# Mutating a nanobody against a VOC family protein

The nanobody in this study covers a surface of β-strands, loops and a short stretch of helix on a VOC family protein from Terriglobia. The surface is rich in aromatic side chains, with charged and polar groups among them.

Target sequence: MRVLGYTWAGVQTSDLNSSSRFFSDILGLRRVHDGKGLVQFELPSGQLFEVFGSESRYYQFHNCPVVGFQVEDVRAAKQEMESKGIEFMTDVFGDDKEAWAYFRGPDGYLYEIWQTQRPLKAPLRSA

Starting nanobody: QVQLQESGGGLVQPGGSLRLSCAASGSGFSNYAMGWYRQDPGKGRELVALILSSKLIKYAGSVKGRFTISRDNAKNTVYLEMSSLKPEDTAVYYCNAFPPHPLNYDKDFWGQGTQVTVSS

Predicted structure:
Amino acid sequence: MRVLGYTWAGVQTSDLNSSSRFFSDILGLRRVHDGKGLVQFELPSGQLFEVFGSESRYYQFHNCPVVGFQVEDVRAAKQEMESKGIEFMTDVFGDDKEAWAYFRGPDGYLYEIWQTQRPLKAPLRSA
Amino acid sequence: QVQLQESGGGLVQPGGSLRLSCAASGSGFSNYAMGWYRQDPGKGRELVALILSSKLIKYAGSVKGRFTISRDNAKNTVYLEMSSLKPEDTAVYYCNAFPPHPLNYDKDFWGQGTQVTVSS
């Protein structure tokens, strides 16, 4: 399998309002969506950054910065990674158009592989 | 789209046990994370337990060690085994299904609820 890039990264917080103000006011990230217990920002490249607080159900499973890695085929990538000893914490969710699964990295943190049919933006080439 | 129906609630004495079931109908049960929430009158819904898989389960601190969540994808059912019940566990218990993907925040489904009452 080949990692195509990452489409999102995120952090959990105990204070959603204060953390969101840091990313919007200090880092100048464009706020593009408010969900239950989370705020989503868009980078100039079009990639996403998320801040999730205690009301977000993602807070319950994450305790560190987290990244969603984009792959071409989640099912194939999961098989290959498992053959190399990687522990997947879920089966594959989703369908042929959009799919994802969670795996445990070498330090014990939870990561995601993700598949979509929409093109990945190429931020390093847009400047 | 999934539809959820809870069962197994009732009246029980302190220290007793109950098993809640949530039967899902519709498509794609295995594509959803499942949870149990509870609600006292006049309050918001409080998380009780979440299950993405047998390896990814979370409990509220107040129920840890007393409640067990599990799921059976072949039967499209999620369970909550409740033991050592206390009066503060009295609430309406709701089953919840949601896609476990950070970009899909608006797609979740709720059952109608089942009443659990713990009183002497």

All structures and binding outcomes here are computer predictions, not measurements.

At the start, the binder's CDR2 loop lies against target Q60, F61 and the stretch from E87 to T90. CDR3 reaches target W8, Y58, W100 and W114 and pairs with target R57, while CDR1 touches target G94. Mutations are always in the binder, and each design is built on the best design so far.

## Design 1: I57Y

The binder bearing I57Y is predicted to stick to the target about as well as the starting design. Isoleucine and tyrosine alike only graze target F61 from this CDR2 position, so the ring seems to add little. Binder K55 loses its hydrogen bond to the backbone of target F88. The mutation is not kept.

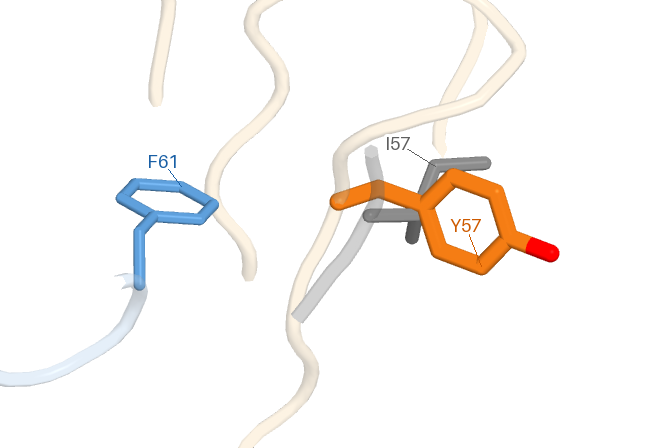
I57Y beside target F61, with the old side chain gray, the new one orange and the target blue. In every panel, a dashed line is a polar contact in that particular model; the text follows the consensus of the predictions, so the two can differ.

## Design 2: D108E

If you make D108E, predicted binding stays put. Glutamate is one methylene longer than aspartate, but both form a salt bridge from CDR3 to target R57, which suggests that either length serves. D108 stays.

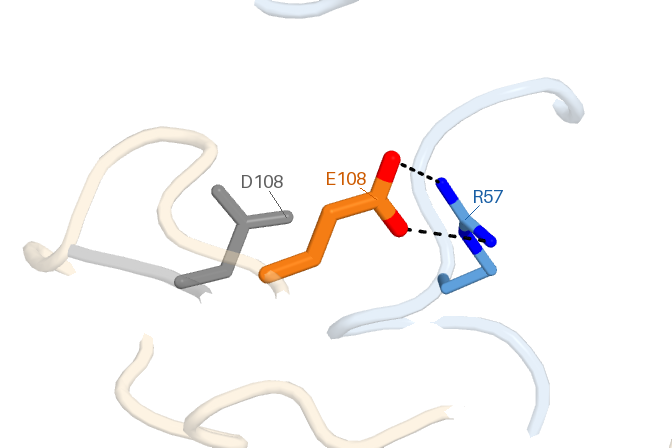
D108E with target R57.

## Design 3: K58T

Following K58T, the binder is expected to bind about as tightly as before. In CDR2, lysine lies against target Q60 and F61 and hydrogen-bonds to the Q60 backbone; the shorter threonine keeps only the packing against Q60. Meanwhile, target Y58 gains contact with binder F98 and loses its hydrogen bond to the backbone of binder H101. The mutation is set aside.

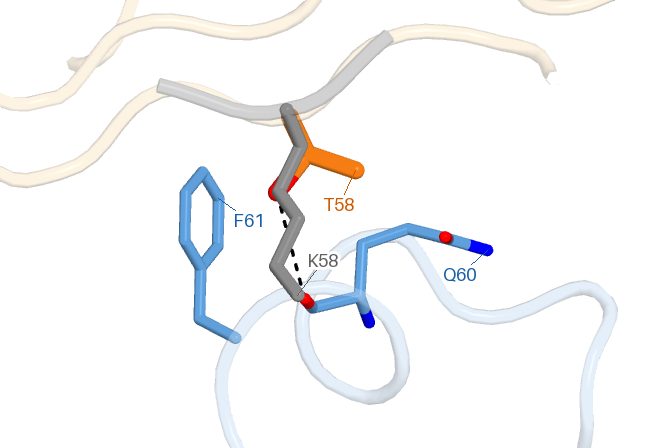
K58T with target Q60 and F61.

## Design 4: P102I, Y105P and D108E

With these three CDR3 mutations, the modelled binder holds on about as well as the starting design. Proline 102 touches target W8 and Y58, whereas isoleucine reaches W8, L48, E50 and W114, and its backbone bonds to target Q40. Proline at 105 keeps the tyrosine's contact with target H33 and adds L38 and Q40, and binder D106 gains a hydrogen bond to H33.

This time, however, binder E108 scarcely reaches target R57. The lost salt bridge may offset the new packing. None of the three is kept.

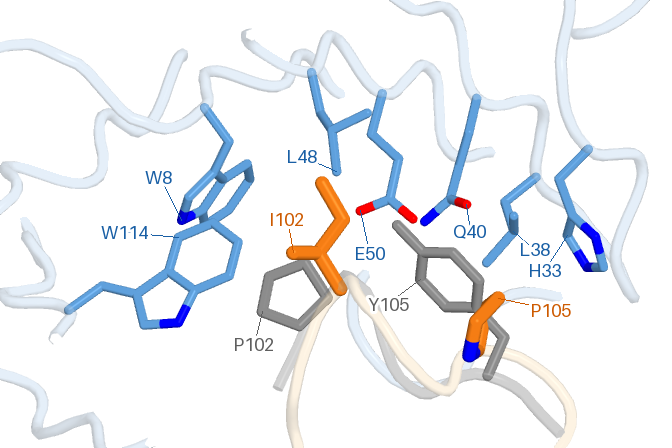
P102I and Y105P among target W8, H33, L38, Q40, L48, E50 and W114.

## Design 5: L50M

Make L50M, and computed binding is essentially unchanged. The flexible methionine keeps leucine's contacts from CDR2 to target Q60 and F61 and extends to target R57, against which binder D108 now also packs. The added contact brings no clear benefit, and L50 remains.

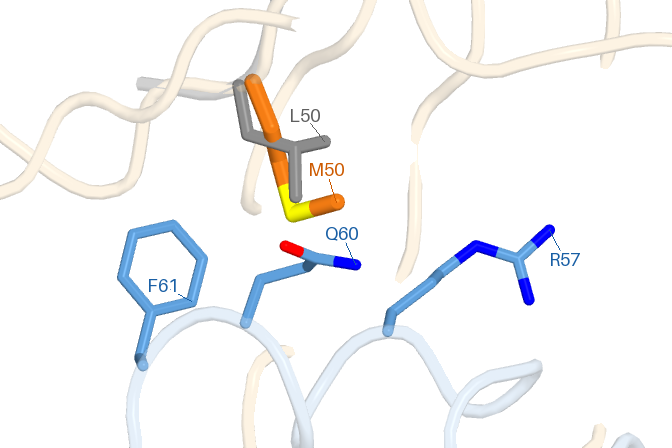
L50M with target R57, Q60 and F61.

## Design 6: P100S

After P100S, predicted affinity is much the same. The CDR3 proline rests on target F93 and W100, with backbone hydrogen bonds to target W100 and Y102. Serine gives up the packing against W100 but still touches F93 and bonds to both partners. Binder F98 also gains target Y58, and binder P102 gains target F52. The exchanges appear to balance, and proline stays.

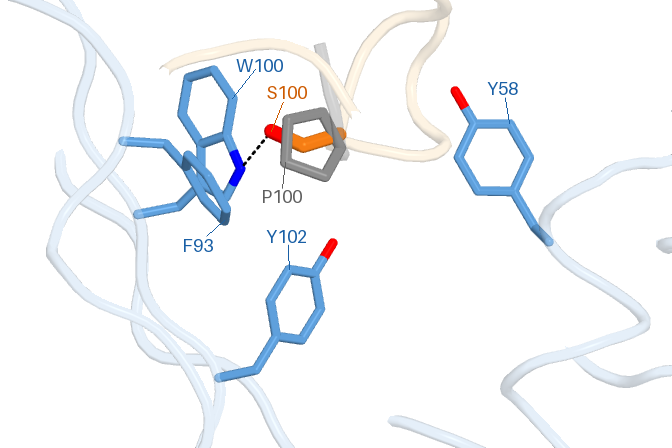
P100S with target Y58, F93, W100 and Y102.

## Design 7: S53Y and K58W

The binder bearing S53Y and K58W is predicted to stick worse than the starting design. The small S53 had hydrogen-bonded to the backbone of target M89 and touched T90, while binder K58 lay along target Q60 and F61. The variant cannot be placed reliably, so its contacts are unknown. Bulky rings may crowd the CDR2 interface, but either mutation could be responsible, and both are dropped.

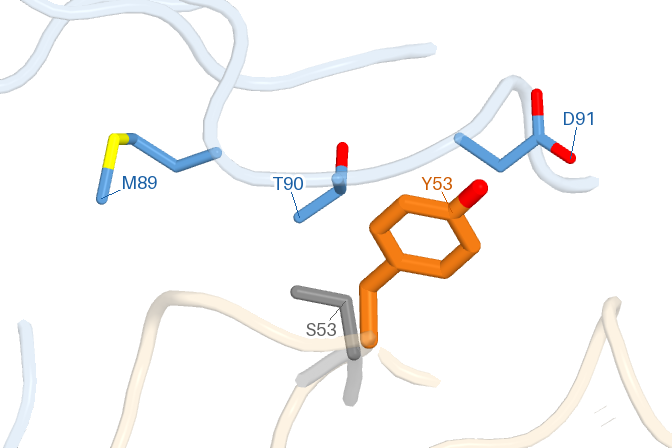
S53Y near target M89, T90 and D91.

## Design 8: L56D and H101I

If you make L56D and H101I, predicted binding falls steeply. In CDR2, L56 had nestled among target F61, M89 and L110. In CDR3, H101 had lain against target W100, E112 and W114, its backbone bonded to Y58. No dependable pose emerges. Burying a carboxylate among hydrophobic groups is usually costly, and isoleucine lacks histidine's flat, polar ring, so both mutations are plausible causes. Neither is kept.

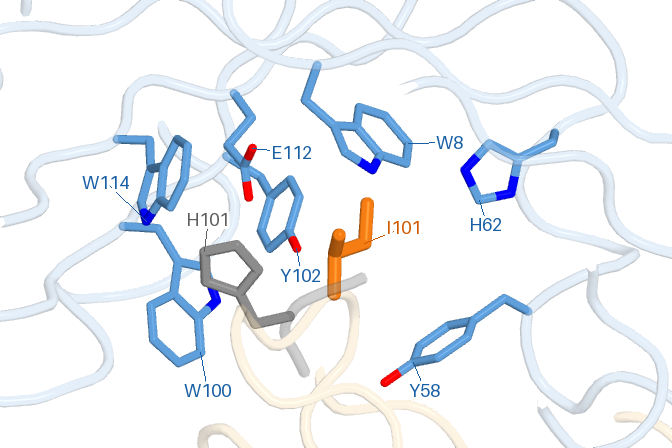
H101I with target W8, Y58, H62, W100, Y102, E112 and W114.

## Design 9: N31D and K58D

Following N31D and K58D, the binder is expected to bind about as tightly as the starting design. Binder D31 in CDR1 still touches target G94, and binder D58 still touches target Q60 and F61, but each position loses its hydrogen bond to the target backbone. Those bonds seem dispensable here.

Elsewhere, binder L47 and L50 leave target Q60 and binder H101 loses its bond to target Y58, while binder F98 and P102 pick up target Y58 and F52, respectively. The pair is not carried forward.

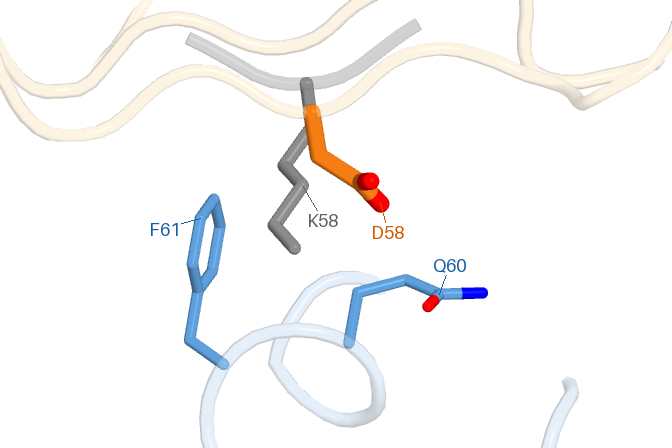
K58D with target Q60 and F61.

## Design 10: L56S and N96G

The binder carrying L56S and N96G sticks far worse in the prediction, and its placement is uncertain. Serine is probably too small and polar to replace leucine against target F61, M89 and L110. Glycine removes the CDR3 side chain that hydrogen-bonded to target R57. This second large drop involving binder L56 suggests that the leucine matters, although neither design isolates it. Both mutations are discarded.

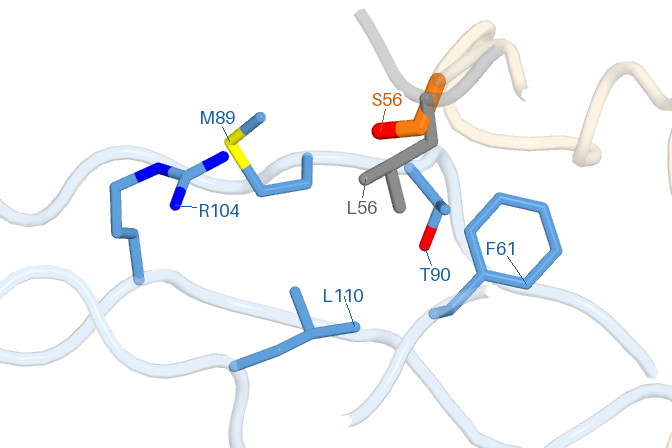
L56S, laid onto the earlier design's pose, with target F61, M89, T90, R104 and L110.

## Design 11: F98H and Y105R

Make F98H and Y105R, and computed binding drops sharply. In CDR3, F98 had rested against target R57, and Y105 against target H33. The new contacts cannot be trusted, but histidine is generally a poorer partner than phenylalanine for an arginine, and R105 puts a flexible cation in place of a ring. Either change could explain the loss, and the original residues stay.

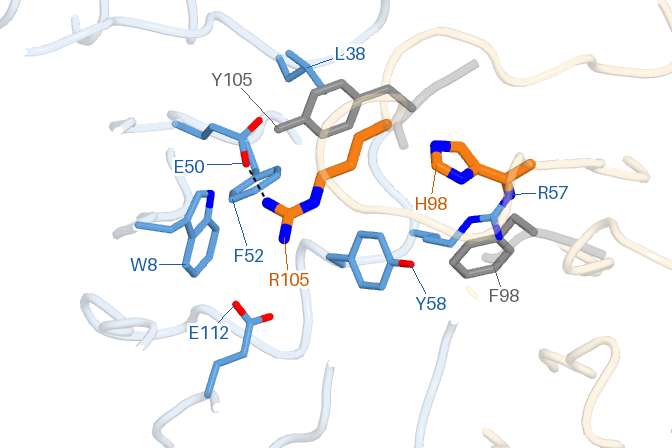
Y105R and F98H with target W8, L38, E50, F52, R57, Y58 and E112.

## Design 12: N31D and D108S

After N31D and D108S, the binder is expected to bind far less tightly. It has no reliable pose. Binder N31 had bonded to the backbone of target G94, and binder D108 had paired with target R57, a salt bridge that serine cannot make. Since N31D is tolerated in design 9, suspicion falls on D108S, although it is not tested alone. The starting design remains the best design so far.

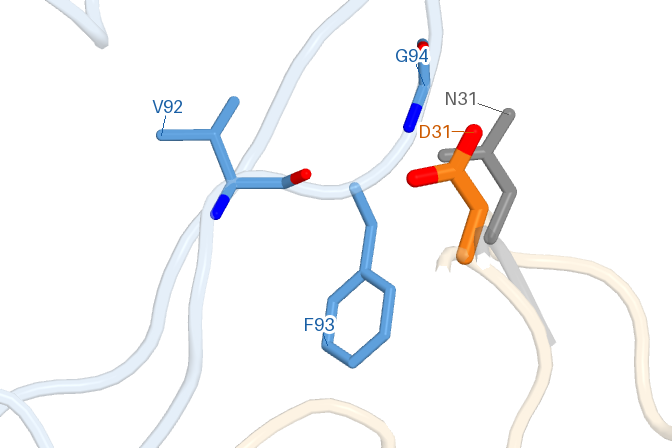
N31D, laid onto the earlier design's pose, with target V92, F93 and G94.

## Design 13: P99I, P102M and L103A

The binder bearing P99I, P102M and L103A is predicted to stick better than the starting design. Isoleucine 99 trades proline's backbone hydrogen bond to target Y58 for packing against target W100, which binder P100 gives up. Methionine 102 keeps target W8, leaves Y58 and reaches L48, E50 and W114. Binder L103 had covered target L48 and W114, whereas alanine only brushes Q40 and E50.

The smaller residue at 103 may make room for the methionine, and removing two prolines may let CDR3 settle differently. The credit belongs to the set, and all three are carried forward.

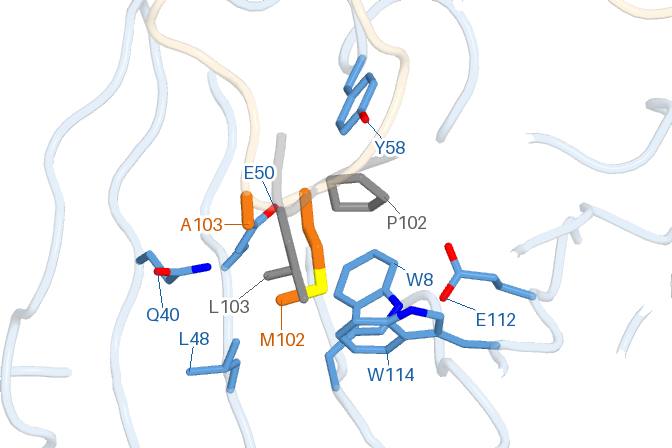
P102M and L103A with target W8, Q40, L48, E50, Y58, E112 and W114.

## Design 14: I57Y and K58T

If you add I57Y and K58T to design 13, predicted binding goes up. Tyrosine 57, like isoleucine, hardly meets target F61. In this background lysine 58 only packs against target Q60 and F61, whereas threonine hydrogen-bonds to Q60 and still touches F61.

Binder F98 and M102 gain target Y58, and binder L47 gains target R57. In exchange, binder L47 and L50 leave target Q60, and framework Y37 loses a hydrogen bond to target R57. Each mutation alone is neutral in the starting design, so the gain may depend on their pairing or on the altered CDR3. Both are kept.

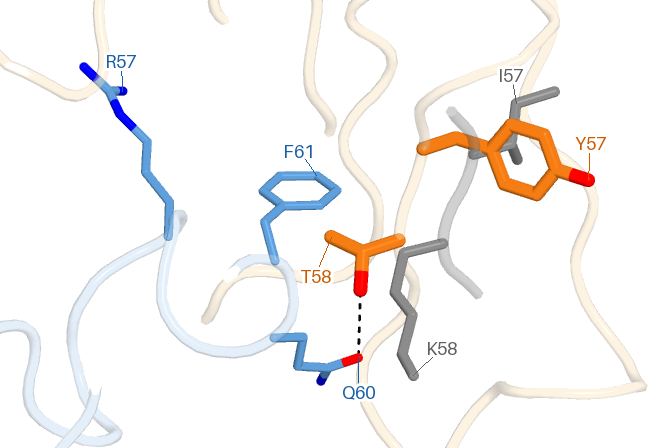
K58T and I57Y with target R57, Q60 and F61.

## Design 15: K55F, L56I and M102Y

Following K55F, L56I and M102Y, the binder is expected to bind far less tightly than design 14. There, binder K55 forms a salt bridge with target E87 and touches M89, and binder L56 lies against target F61, M89 and T90. Binder M102 now sits among target W8, Y58, F61, H62 and Y102, with a backbone bond to the last.

The variant gives no trustworthy pose. Phenylalanine cannot keep the salt bridge, isoleucine branches differently from leucine, and a rigid tyrosine may not fit where methionine bends. Any of these could contribute, and all are rejected.

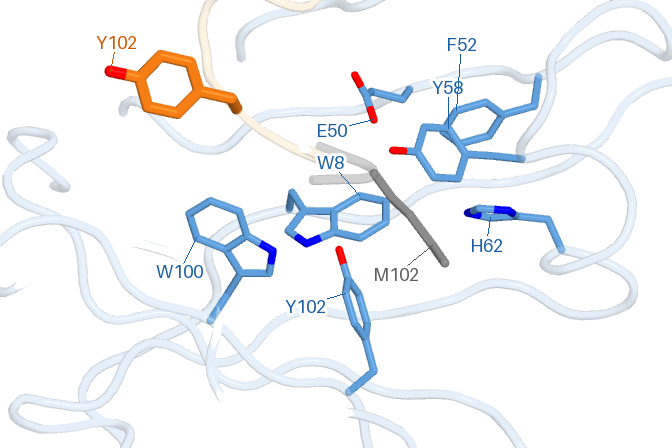
M102Y, laid onto the earlier design's pose, with target W8, E50, F52, Y58, H62, W100 and Y102.

## Design 16: A33G

The binder bearing A33G is predicted to stick better than design 14. Neither alanine nor glycine at this CDR1 position makes lasting contact with the target. Binder Y105 regains target H33, while binder A103 loses a backbone hydrogen bond to target E50. These contacts do not explain the gain, though glycine may let neighbouring loops adjust. The mutation is kept.

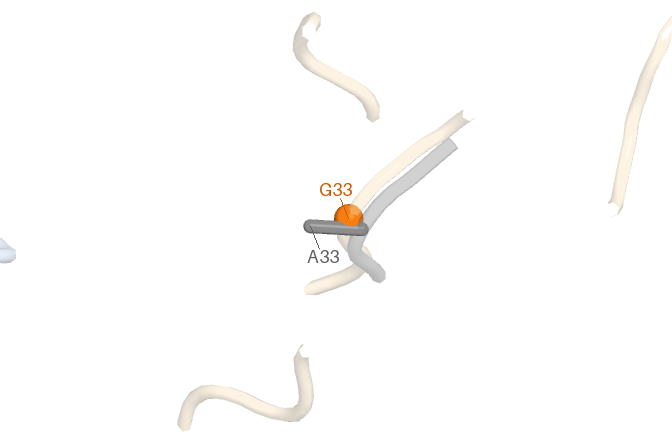
A33G, with no target residue close enough to be drawn.

## The final design

Design 16 is the best overall, combining A33G, I57Y, K58T, P99I, P102M and L103A. Its predicted binding is far better than that of the start, and its interface is modelled with moderate confidence.

Final nanobody: QVQLQESGGGLVQPGGSLRLSCAASGSGFSNYGMGWYRQDPGKGRELVALILSSKLYTYAGSVKGRFTISRDNAKNTVYLEMSSLKPEDTAVYYCNAFIPHMANYDKDFWGQGTQVTVSS

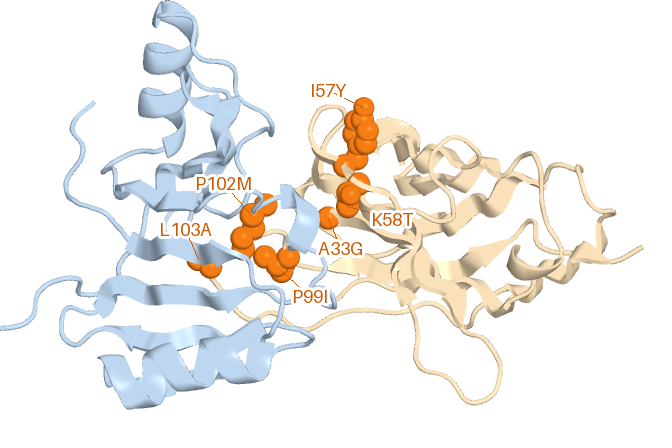
The final complex, with the target pale blue, the binder pale orange and side chains that differ from the start as orange spheres.

## What this target wants from a binder

The predictions favor a CDR3 that fits the target's aromatic surface. Binder I99 rests on target W100, and binder H101 lies against target W100 and W114 while bonding to E112. A flexible, hydrophobic M102, next to a small A103, reaches target W8, Y58, F61, Y102 and L110. They also favor an acid at binder 108 and, less certainly, phenylalanine at 98, both facing target R57.

In CDR2, the favored arrangement has leucine 56 against target F61 and M89, lysine 55 paired with target E87, a small serine 53 bonded to the backbone of target M89, and threonine 58 bonded to target Q60, with tyrosine 57 alongside. Glycine at binder 33 helps, apparently indirectly.

The changes to avoid are polar residues at binder 56, loss of the charge at 108, and the combinations S53Y with K58W, F98H with Y105R, and K55F with L56I and M102Y. Every predicted loss comes from several mutations made together, so the blame on any single one remains an inference.